The target is a ParB/Sulfiredoxin domain-containing protein from Microbacteriaceae.

Target sequence: MLWHPDPAAHDYDAAASYLALTIRAKDARRIADRLRAAKSTSFKAKDILRASALPLLPRDNPDVAKQLGRIAVGEPLSPCLIVRGDLAGGRPAQIADGYHRVCASNYIDEDADIPVRIVGL

Starting binder, a nanobody numbered sequentially from its first residue: QVQLQESGGGLVQTGGSLRLSCKASGRTDSIWLMAWSRQAPGKQREFVASIFIDEGSTYYSGSVKGRFTVSRDNAKETVYLQMNDLKPEDSAVYYCAALGLRFSGGSTKMVLYWGRGTQVTVSS

The predicted pose of the binder on its target:
């Protein structure tokens, strides 16, 4: 699998829109700005799903299938944007952008290292 | 190992049709997805269409949806791309790709196979 070195500019806007469903829009934009400034790291696809408490979507999900097609032809995927969970507080990680890419990557190799940017709330 | 051989490219007028073939040979039993991509001069390679070998589900890029149809013949281990209503912007080298899984050392790994490509040229 090939990955772009950095998320696209619009991915941060998508992350902010997602977060704004559960926190104030001003705070969501602040988190997106912090994600933009964060260093790249990586986590395994299976660990991201488990930490996020999200299901592995089926391969025939239209958005997962689109990502699988991209992987098959060697198109680079955009790195994922994650908000760190709080194990003691019972809050899962949030995949603010890239859920379908995590699912597609897991089908290819559940141990695949997925490039991410990750910050706390 | 898997080898992929594309065929069926050529010169066609705008509005015409072509059918591309991709024959898989070798250890093909592990292939679960086959896809078509294309690359025009000076452009990045782009996804065209894919098909899941077992289920037969198909997926298309927006630029070809409604005009192109991907299909399979598992008995011949061949995937087809039927291209209708061709336009000059469809001119490109078309590549076949396959995703296979290989189990080795207690783990499953992705294996990607590529064909050599076939030229499609659509004249005005």
């Amino acid at each position: 699998m090939l990955w772009h070195p950095d998320p696209a500019a619009h991915d941060y806007d998508a992350a902010a829109s997602y977060l704004a469903l559960t926190i104030r829009a001003k705070d969501a934009r602040r988190i997106a700005d912090r994600l933009r400034a964060a260093k790249s790291t990586s986590f395994k696809a299976k660990d991201i799903l488990r930490a996020s408490a999200l299901p592995l979507l089926p391969r025939d999900n239209p958005d997962v299938a689109k990502q699988l097609g991209r992987i098959a032809v060697g198109e680079p995927l955009s790195p994922c944007l994650i908000v760190r969970g709080d194990l003691a507080g019972g809050r899962p990680a949030q995949i603010a952008d890239g859920y379908h890419r995590v699912c597609a990557s897991n089908y290819i190799d559940e141990d695949a290292d997925i490039p991410v940017r990750i910050v706390g709330l | 190992q898997v080898q992929l051989q594309e065929s069926g490219g050529g010169l066609v007028q705008t509005g015409g049709s072509l059918r591309l073939s991709c024959k898989a040979s070798g250890r093909t039993d592990s292939i679960w997805l086959m896809a078509w991509s294309r690359q025009a001069p000076g452009k990045q390679r782009e996804f065209v269409a894919s098909i899941f070998i077992d289920e037969g589900s198909t997926y298309y890029s927006g630029s070809v949806k409604g005009r192109f149809t991907v299909s399979r013949d598992n008995a011949k281990e061949t995937v087809y791309l039927q291209m209708n209503d061709l336009k000059p912007e469809d001119s490109a080298v078309y590549y076949c790709a396959a995703l296979g899984l290989r189990f080795s050392g207690g783990s499953t790994k992705m294996v990607l196979y590529w064909g050599r490509g076939t030229q499609v040229t659509v004249s005005s």

Both the structures and the binding changes described here are what a computational model predicted, not what anyone observed in an experiment.

The first mutant carried p.Leu33Thr. Leu33 sat in CDR1, the first binding loop of the nanobody, and made only light contact with the target's Leu68 and Ala72. After p.Leu33Thr, the binder was predicted to show a large loss in affinity relative to the template, meaning the best design so far, so the template stayed as it was. The model gave no reliable placement for the mutant, so its new contacts could not be read. A likely reason is that threonine, smaller and more polar, suited these nonpolar neighbors less well than leucine.

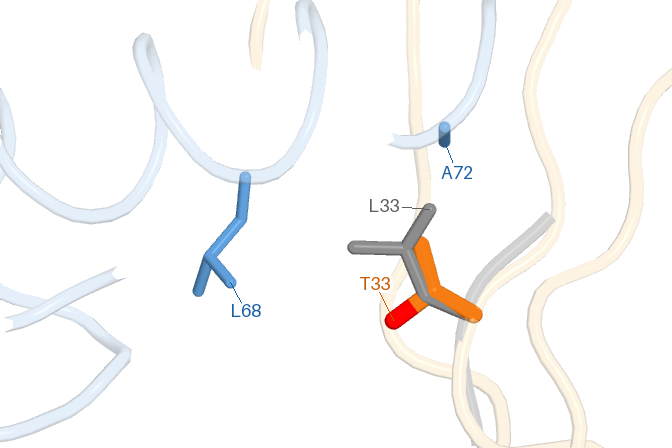
This close-up shows p.Leu33Thr laid onto the earlier design's pose, with the old side chain in gray, the new one in orange, and the target's Leu68 and Ala72 in blue. Dashes in these pictures mark polar contacts in a single prediction; the text follows the consensus of the predictions, so the two can differ.

The next mutant carried p.Tyr59Thr, in CDR2. Tyr59 used its side chain to hydrogen-bond to the backbone of the target's Asp60, and it also packed against the target's Ala65. After p.Tyr59Thr, the binder was predicted to hold on to the target more tightly than the template did, and the substitution was carried forward. Thr59 now rested against the target's Lys66, while the binder's Phe52 gained contact with Asp60. The smaller side chain may have let its surroundings settle closer, which would offset the lost hydrogen bond.

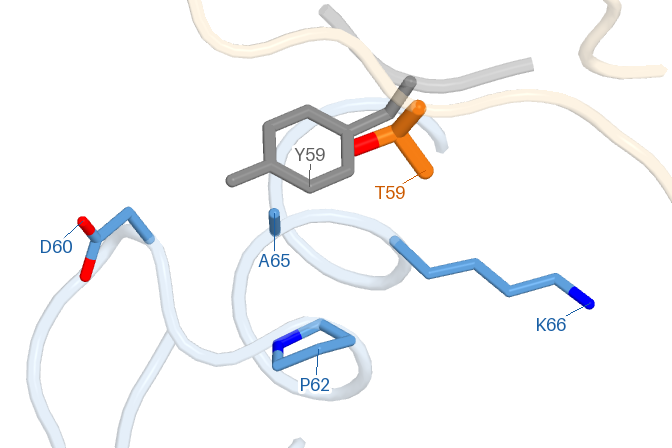
This close-up shows p.Tyr59Thr near the target's Asp60, Pro62, Ala65 and Lys66.

With Thr59 in the template, p.Phe52Trp was tried, also in CDR2. Phe52 lay against the target's Arg59, Asp60, Ala65 and Leu68. Predicted affinity for the target after p.Phe52Trp: greatly reduced. The template was kept. No dependable pose emerged, so the contacts of Trp52 remained unknown. Tryptophan is the bulkier aromatic, and the site probably had too little room for it.

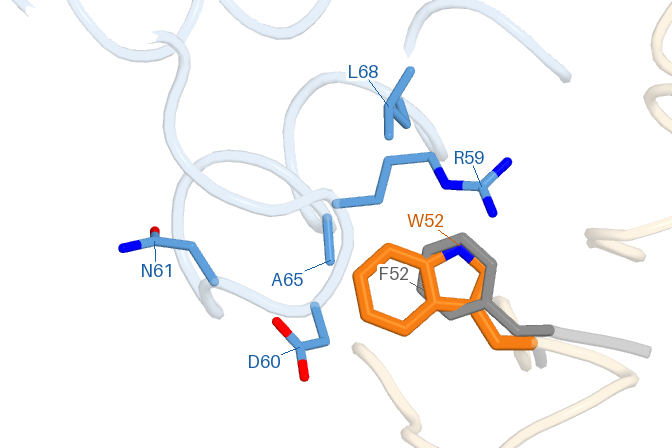
This close-up shows p.Phe52Trp near the target's Arg59, Asp60, Asn61, Ala65 and Leu68.

The same position was then given a branched aliphatic side chain, p.Phe52Ile, replacing the same four phenylalanine contacts. After p.Phe52Ile, the binder was predicted to show parity in affinity with the template, and the substitution was not kept. Ile52 touched only the target's Asp60. Elsewhere, the binder's Glu55 lost its salt bridge with the target's Arg59, Leu99 lost Ile108 and Trp114 lost Gly74. In exchange, Ala97 gained Ala72, and Met110 gained Arg59 and Leu68. These gains and losses may roughly have cancelled.

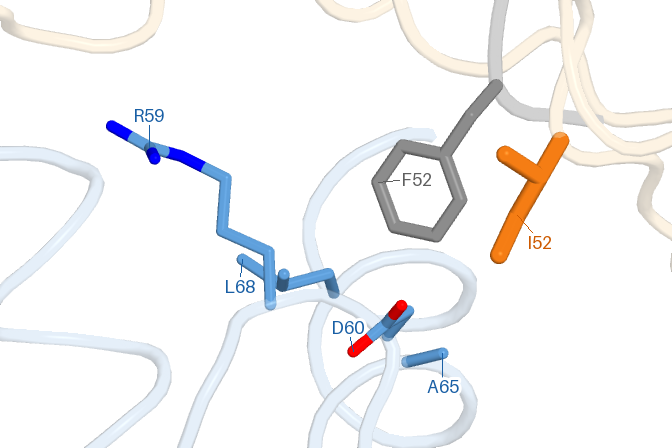
This close-up shows p.Phe52Ile near the target's Arg59, Asp60, Ala65 and Leu68.

Attention moved to CDR3 with p.Lys109Arg. The binder's Lys109 formed a salt bridge with the target's Asp109, and arginine carries the same positive charge. After p.Lys109Arg, the binder was predicted to hold on to the target about as tightly as the template did, so the template stood. Arg109 kept no lasting contact with the target. The salt bridge therefore probably contributed little to the predicted binding.

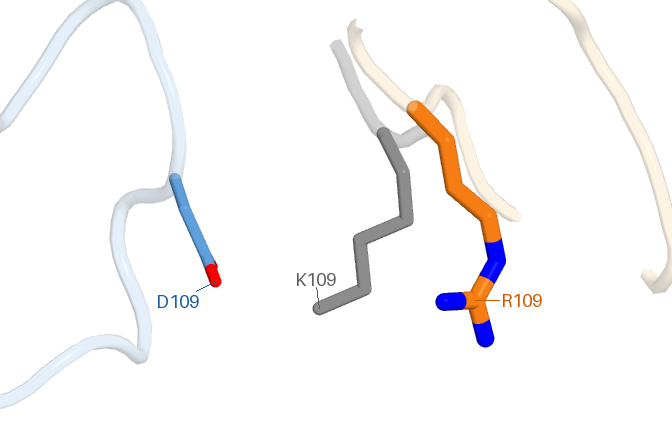
This close-up shows p.Lys109Arg near the target's Asp109.

A double mutant combined p.Glu55Tyr in CDR2 with p.Ala97Phe in CDR3. Glu55 made a salt bridge with the target's Arg59, and Ala97 packed against the target's Val73. Predicted affinity for the target after p.Glu55Tyr and p.Ala97Phe: greatly reduced. Neither was kept. The model could not place this mutant with confidence. Loss of a negative charge facing Arg59 and added bulk beside Val73 were both plausible causes, but the pair could not be separated.

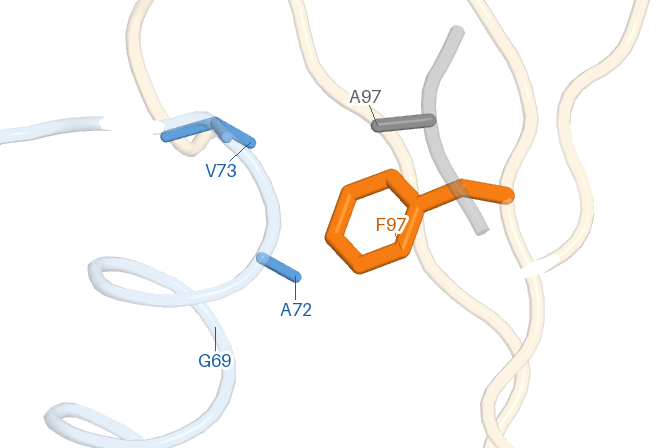
This close-up shows p.Ala97Phe near the target's Gly69, Ala72 and Val73.

In CDR3, p.Leu99Trp came next. Leu99 packed against the target's Ala72 and Ile108. After p.Leu99Trp, the binder was predicted to show a large loss in affinity relative to the template, which remained unchanged. Again, the predicted pose was too uncertain for contacts to be read. Tryptophan is nonpolar enough for such neighbors, so its size was the likelier problem.

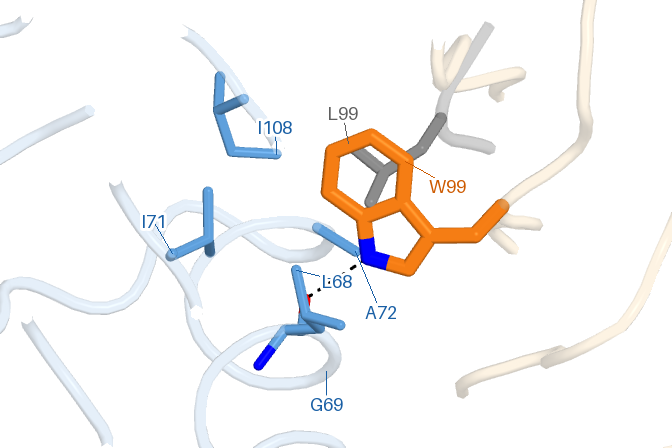
This close-up shows p.Leu99Trp near the target's Leu68, Gly69, Ile71, Ala72 and Ile108.

Position 52 was revisited with p.Phe52Tyr, which keeps the aromatic ring and adds a hydroxyl group. The template's Phe52 still touched the target's Arg59, Asp60, Ala65 and Leu68. After p.Phe52Tyr, the binder was predicted to hold on to the target more loosely than the template did, and the substitution was dropped. The side chain of Tyr52 hydrogen-bonded to the backbone of Arg59 and packed against Arg59 and Ala65. Perhaps burying the polar hydroxyl cost more than the new bond returned.

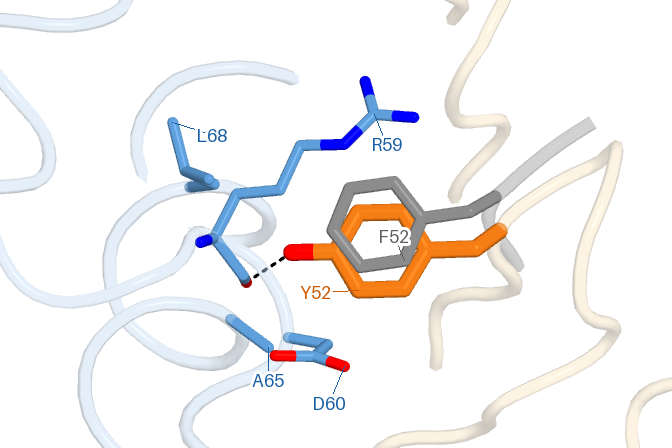
This close-up shows p.Phe52Tyr near the target's Arg59, Asp60, Ala65 and Leu68.

Another CDR3 mutant carried p.Leu112Arg. Leu112 packed against the target's Ala72. Predicted affinity for the target after p.Leu112Arg: improved. Arg112 joined the template. Its side chain hydrogen-bonded to the backbone of the target's Ile71 while still packing against Ala72. The binder's Leu99 lost contact with Ile108, and Lys109 lost its salt bridge with Asp109. The likely benefit was that arginine added a polar contact without giving up the old one.

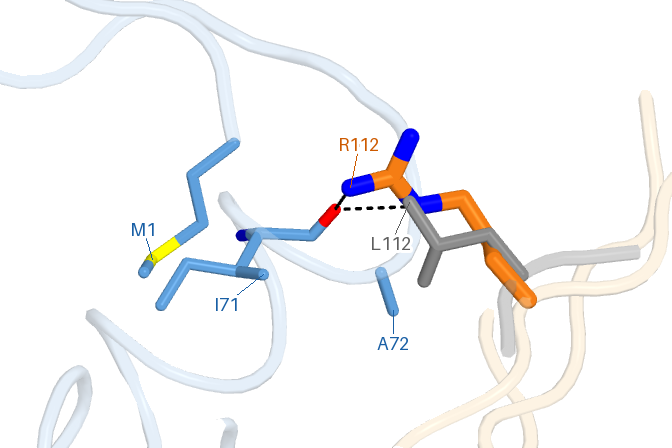
This close-up shows p.Leu112Arg near the target's Met1, Ile71 and Ala72.

In CDR2, p.Ser50Gln exchanged a small polar side chain for a longer one. Ser50 only grazed the target's Ala65 and Gly69. After p.Ser50Gln, the binder was predicted to show a loss in affinity relative to the template, so serine was retained. Yet the side chain of Gln50 hydrogen-bonded to the backbones of Ala65 and Gly69, and the binder's Leu33 gained Leu68. Thr59 lost Lys66, and Ala97 lost Val73. The longer side chain may have disturbed its neighbors, though the contacts do not settle the matter.

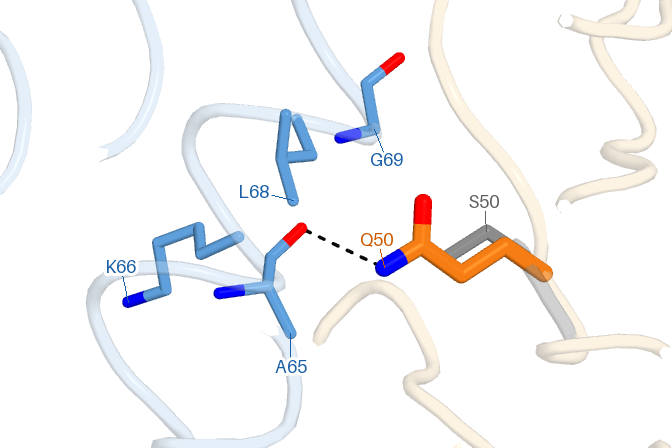
This close-up shows p.Ser50Gln near the target's Ala65, Lys66, Leu68 and Gly69.

Position 52 was tested once more, now with p.Phe52Leu. Phe52 held its contacts with the target's Arg59, Asp60, Ala65 and Leu68. After p.Phe52Leu, the binder was predicted to hold on to the target more tightly than the template did, and Leu52 was carried forward. Leu52 itself touched only Arg59 and Asp60. However, the binder's Leu33 gained Leu68 and Gly69, and Phe47 gained Arg70, while Ala97 lost Val73. The smaller side chain may have made room for those neighbors to approach.

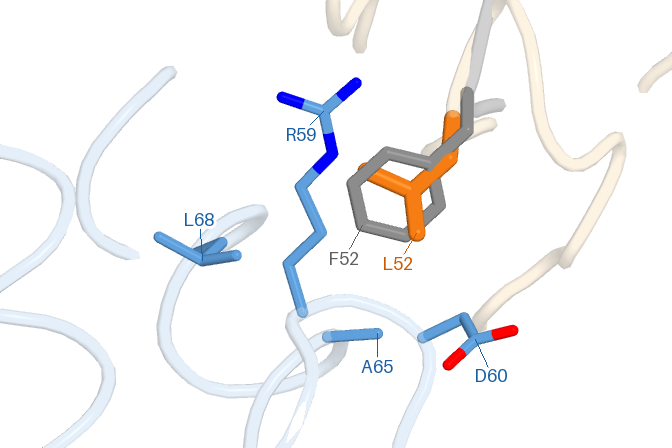
This close-up shows p.Phe52Leu near the target's Arg59, Asp60, Ala65 and Leu68.

The CDR3 substitution p.Thr108Ala followed. Thr108 had no lasting contact with the target. Predicted affinity for the target after p.Thr108Ala: unchanged. The template was kept. Ala108 made no lasting contact either, which probably explains the result.

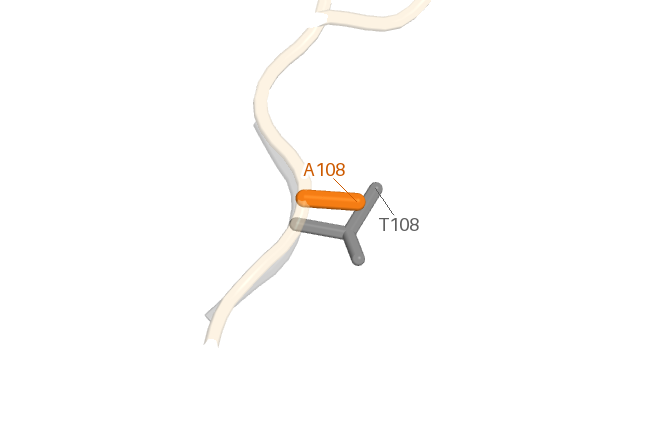
This close-up shows p.Thr108Ala, with no target residue close enough to be drawn.

Leu99 was then shortened by p.Leu99Val. In the current template, Leu99 packed against the target's Ala72. After p.Leu99Val, the binder was predicted to show parity in affinity with the template, and leucine stayed. Val99 kept the Ala72 contact, while the binder's Leu33 exchanged Gly69 for Ala72. Both side chains are nonpolar and modest in size, so either probably served here.

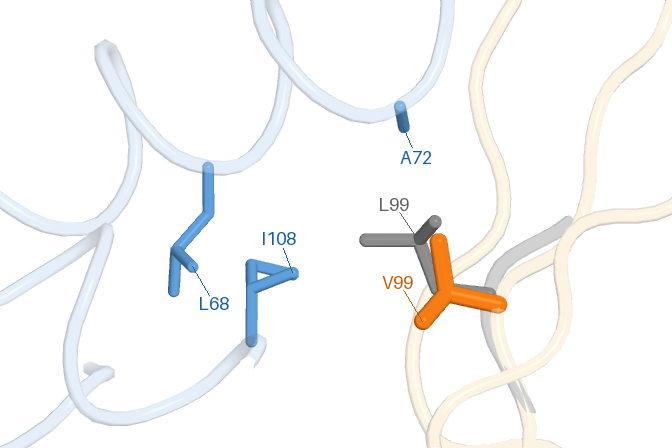
This close-up shows p.Leu99Val near the target's Leu68, Ala72 and Ile108.

At position 109, p.Lys109Leu removed the positive charge altogether. Since Arg112 had entered the template, Lys109 had made no lasting contact with the target. After p.Lys109Leu, the binder was predicted to hold on to the target about as tightly as the template did, and lysine was left in place. Leu109 found no lasting contact. A charge here was apparently dispensable.

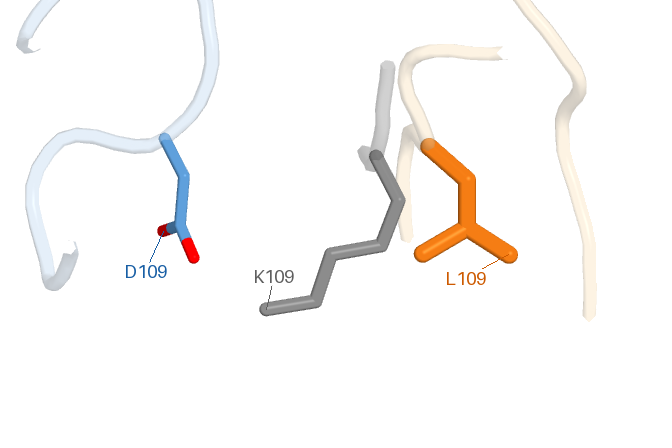
This close-up shows p.Lys109Leu near the target's Asp109.

A further double mutant joined p.Ala35Lys in CDR1 to p.Leu99Phe in CDR3. Ala35 lay lightly against the target's Gly69, Ala72 and Val73, and Leu99 packed against Ala72. Predicted affinity for the target after p.Ala35Lys and p.Leu99Phe: greatly reduced. Neither entered the template. The model offered no trustworthy pose. A long, charged lysine among small, nonpolar residues was a plausible cause, but the added bulk of phenylalanine could have contributed.

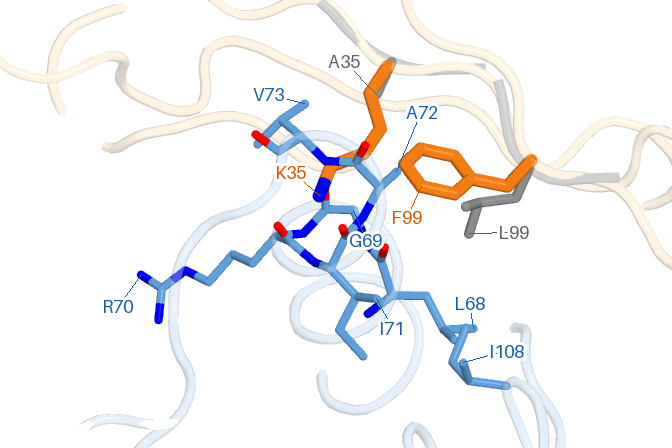
This close-up shows p.Ala35Lys and p.Leu99Phe laid onto the earlier design's pose, near the target's Leu68, Gly69, Arg70, Ile71, Ala72, Val73 and Ile108.

In CDR2, p.Ser57Asn was introduced where Ser57 just grazed the target's Asp60. After p.Ser57Asn, the binder was predicted to show parity in affinity with the template, which did not change. Asn57 packed against Asp60. That extra contact, between polar residues, was probably worth little.

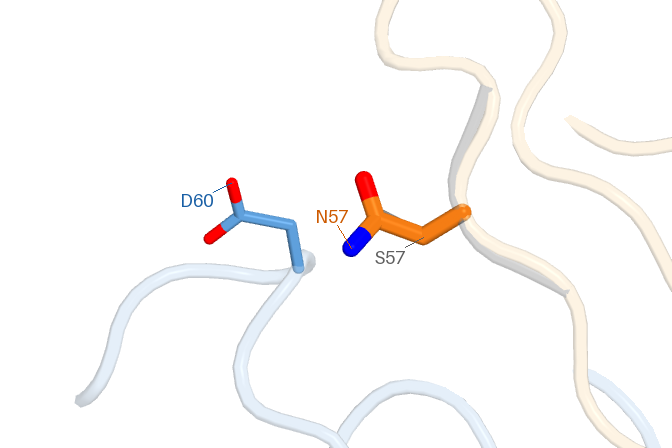
This close-up shows p.Ser57Asn near the target's Asp60.

Two CDR2 substitutions, p.Leu52Trp and p.Ser57Arg, were then combined. Leu52 packed against the target's Arg59 and Asp60, and Ser57 grazed Asp60. After p.Leu52Trp and p.Ser57Arg, the binder was predicted to hold on to the target far more loosely than the template did, and both were discarded. Trp52 packed against Ala65, and the side chain of Arg57 hydrogen-bonded to the backbone of Asp60. The binder's Ala97 gained Val73 and Trp114 gained Gly74, but Leu33 lost Leu68 and Gly69, and Glu55 lost its salt bridge with Arg59. The bulk of tryptophan was a likely contributor, since it had also done badly alone, but the share due to Arg57 was unknown.

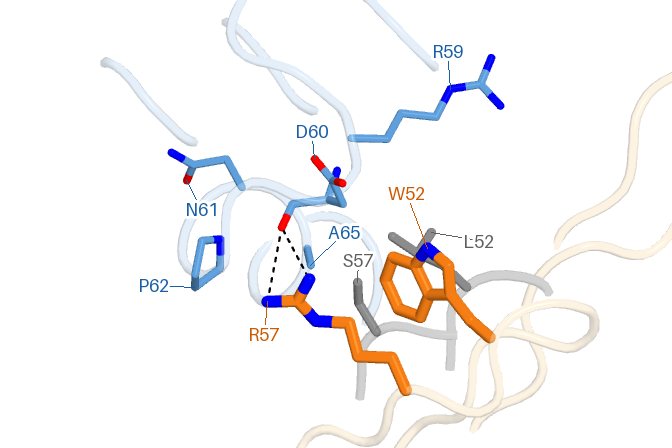
This close-up shows p.Leu52Trp and p.Ser57Arg near the target's Arg59, Asp60, Asn61, Pro62 and Ala65.

Another pair joined p.Ser57Thr in CDR2 to p.Met110Val in CDR3. Ser57 grazed the target's Asp60, and Met110 packed against Ile108. Predicted affinity for the target after p.Ser57Thr and p.Met110Val: improved. Both were carried forward. Thr57 packed against Asp60, and Val110 kept Ile108. The binder's Phe47 gained Lys66, Thr59 gained Ala65, and the backbone of Tyr60 hydrogen-bonded to Lys66. These added contacts may explain the gain, but nothing showed which substitution produced it.

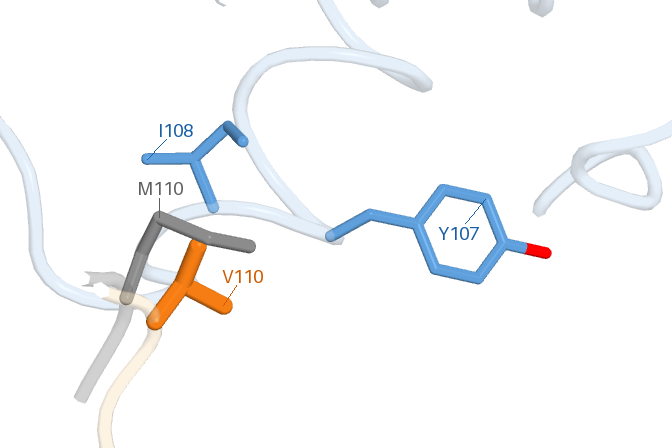
This close-up shows p.Met110Val near the target's Tyr107 and Ile108.

That last template was the best design overall, with a large predicted gain over the starting binder. It carried p.Phe52Leu, p.Ser57Thr, p.Tyr59Thr, p.Met110Val and p.Leu112Arg.

Final binder: QVQLQESGGGLVQTGGSLRLSCKASGRTDSIWLMAWSRQAPGKQREFVASILIDEGTTTYSGSVKGRFTVSRDNAKETVYLQMNDLKPEDSAVYYCAALGLRFSGGSTKVVRYWGRGTQVTVSS

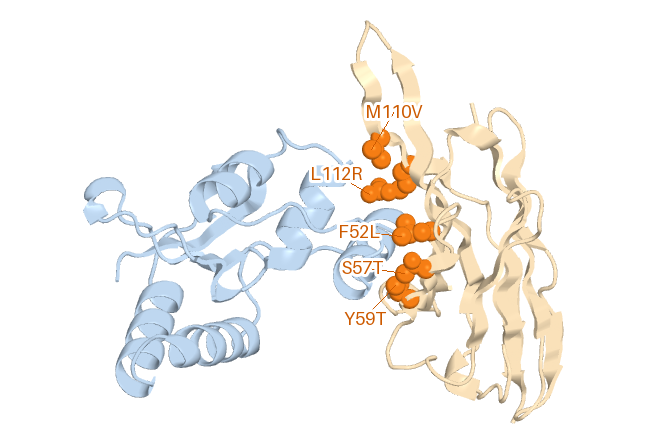
The whole final complex is shown with the target in pale blue, the binder in pale orange, and the side chains that differ from the start as orange spheres.

For this target, the predictions favored compact, nonpolar side chains against the surface formed by Ala65, Leu68, Gly69, Ala72, Val73 and Ile108. Binder position 33 favored leucine over threonine. Position 99 accepted leucine or valine, but tryptophan was costly, and phenylalanine appeared only in a pair that failed. Position 52 favored leucine; isoleucine matched phenylalanine, tyrosine was worse, and tryptophan was worse still. Position 110 worked with methionine, and with valine as part of a favorable pair.

Polar side chains had narrower uses. Arginine at 112 was favored, reaching the target's backbone while keeping contact with Ala72. Threonine was favored over tyrosine at 59. At 57, serine and asparagine were equivalent and threonine belonged to a favorable pair, whereas arginine was tested only beside a harmful tryptophan. Serine at 50 was better than glutamine, despite the latter's hydrogen bonds. Glu55 could pair with the target's Arg59, but its own importance was never isolated.

Positions 108 and 109 tolerated change and offered little leverage. Phe47, Trp32, Ser37 and Trp114 also touched the target in the final model, but they were never varied. The main things to avoid were bulky aromatics at 52 and 99 and, more tentatively, large or charged side chains at 35 and 97, where the evidence came only from pairs. A new hydrogen bond alone did not guarantee a better predicted binder.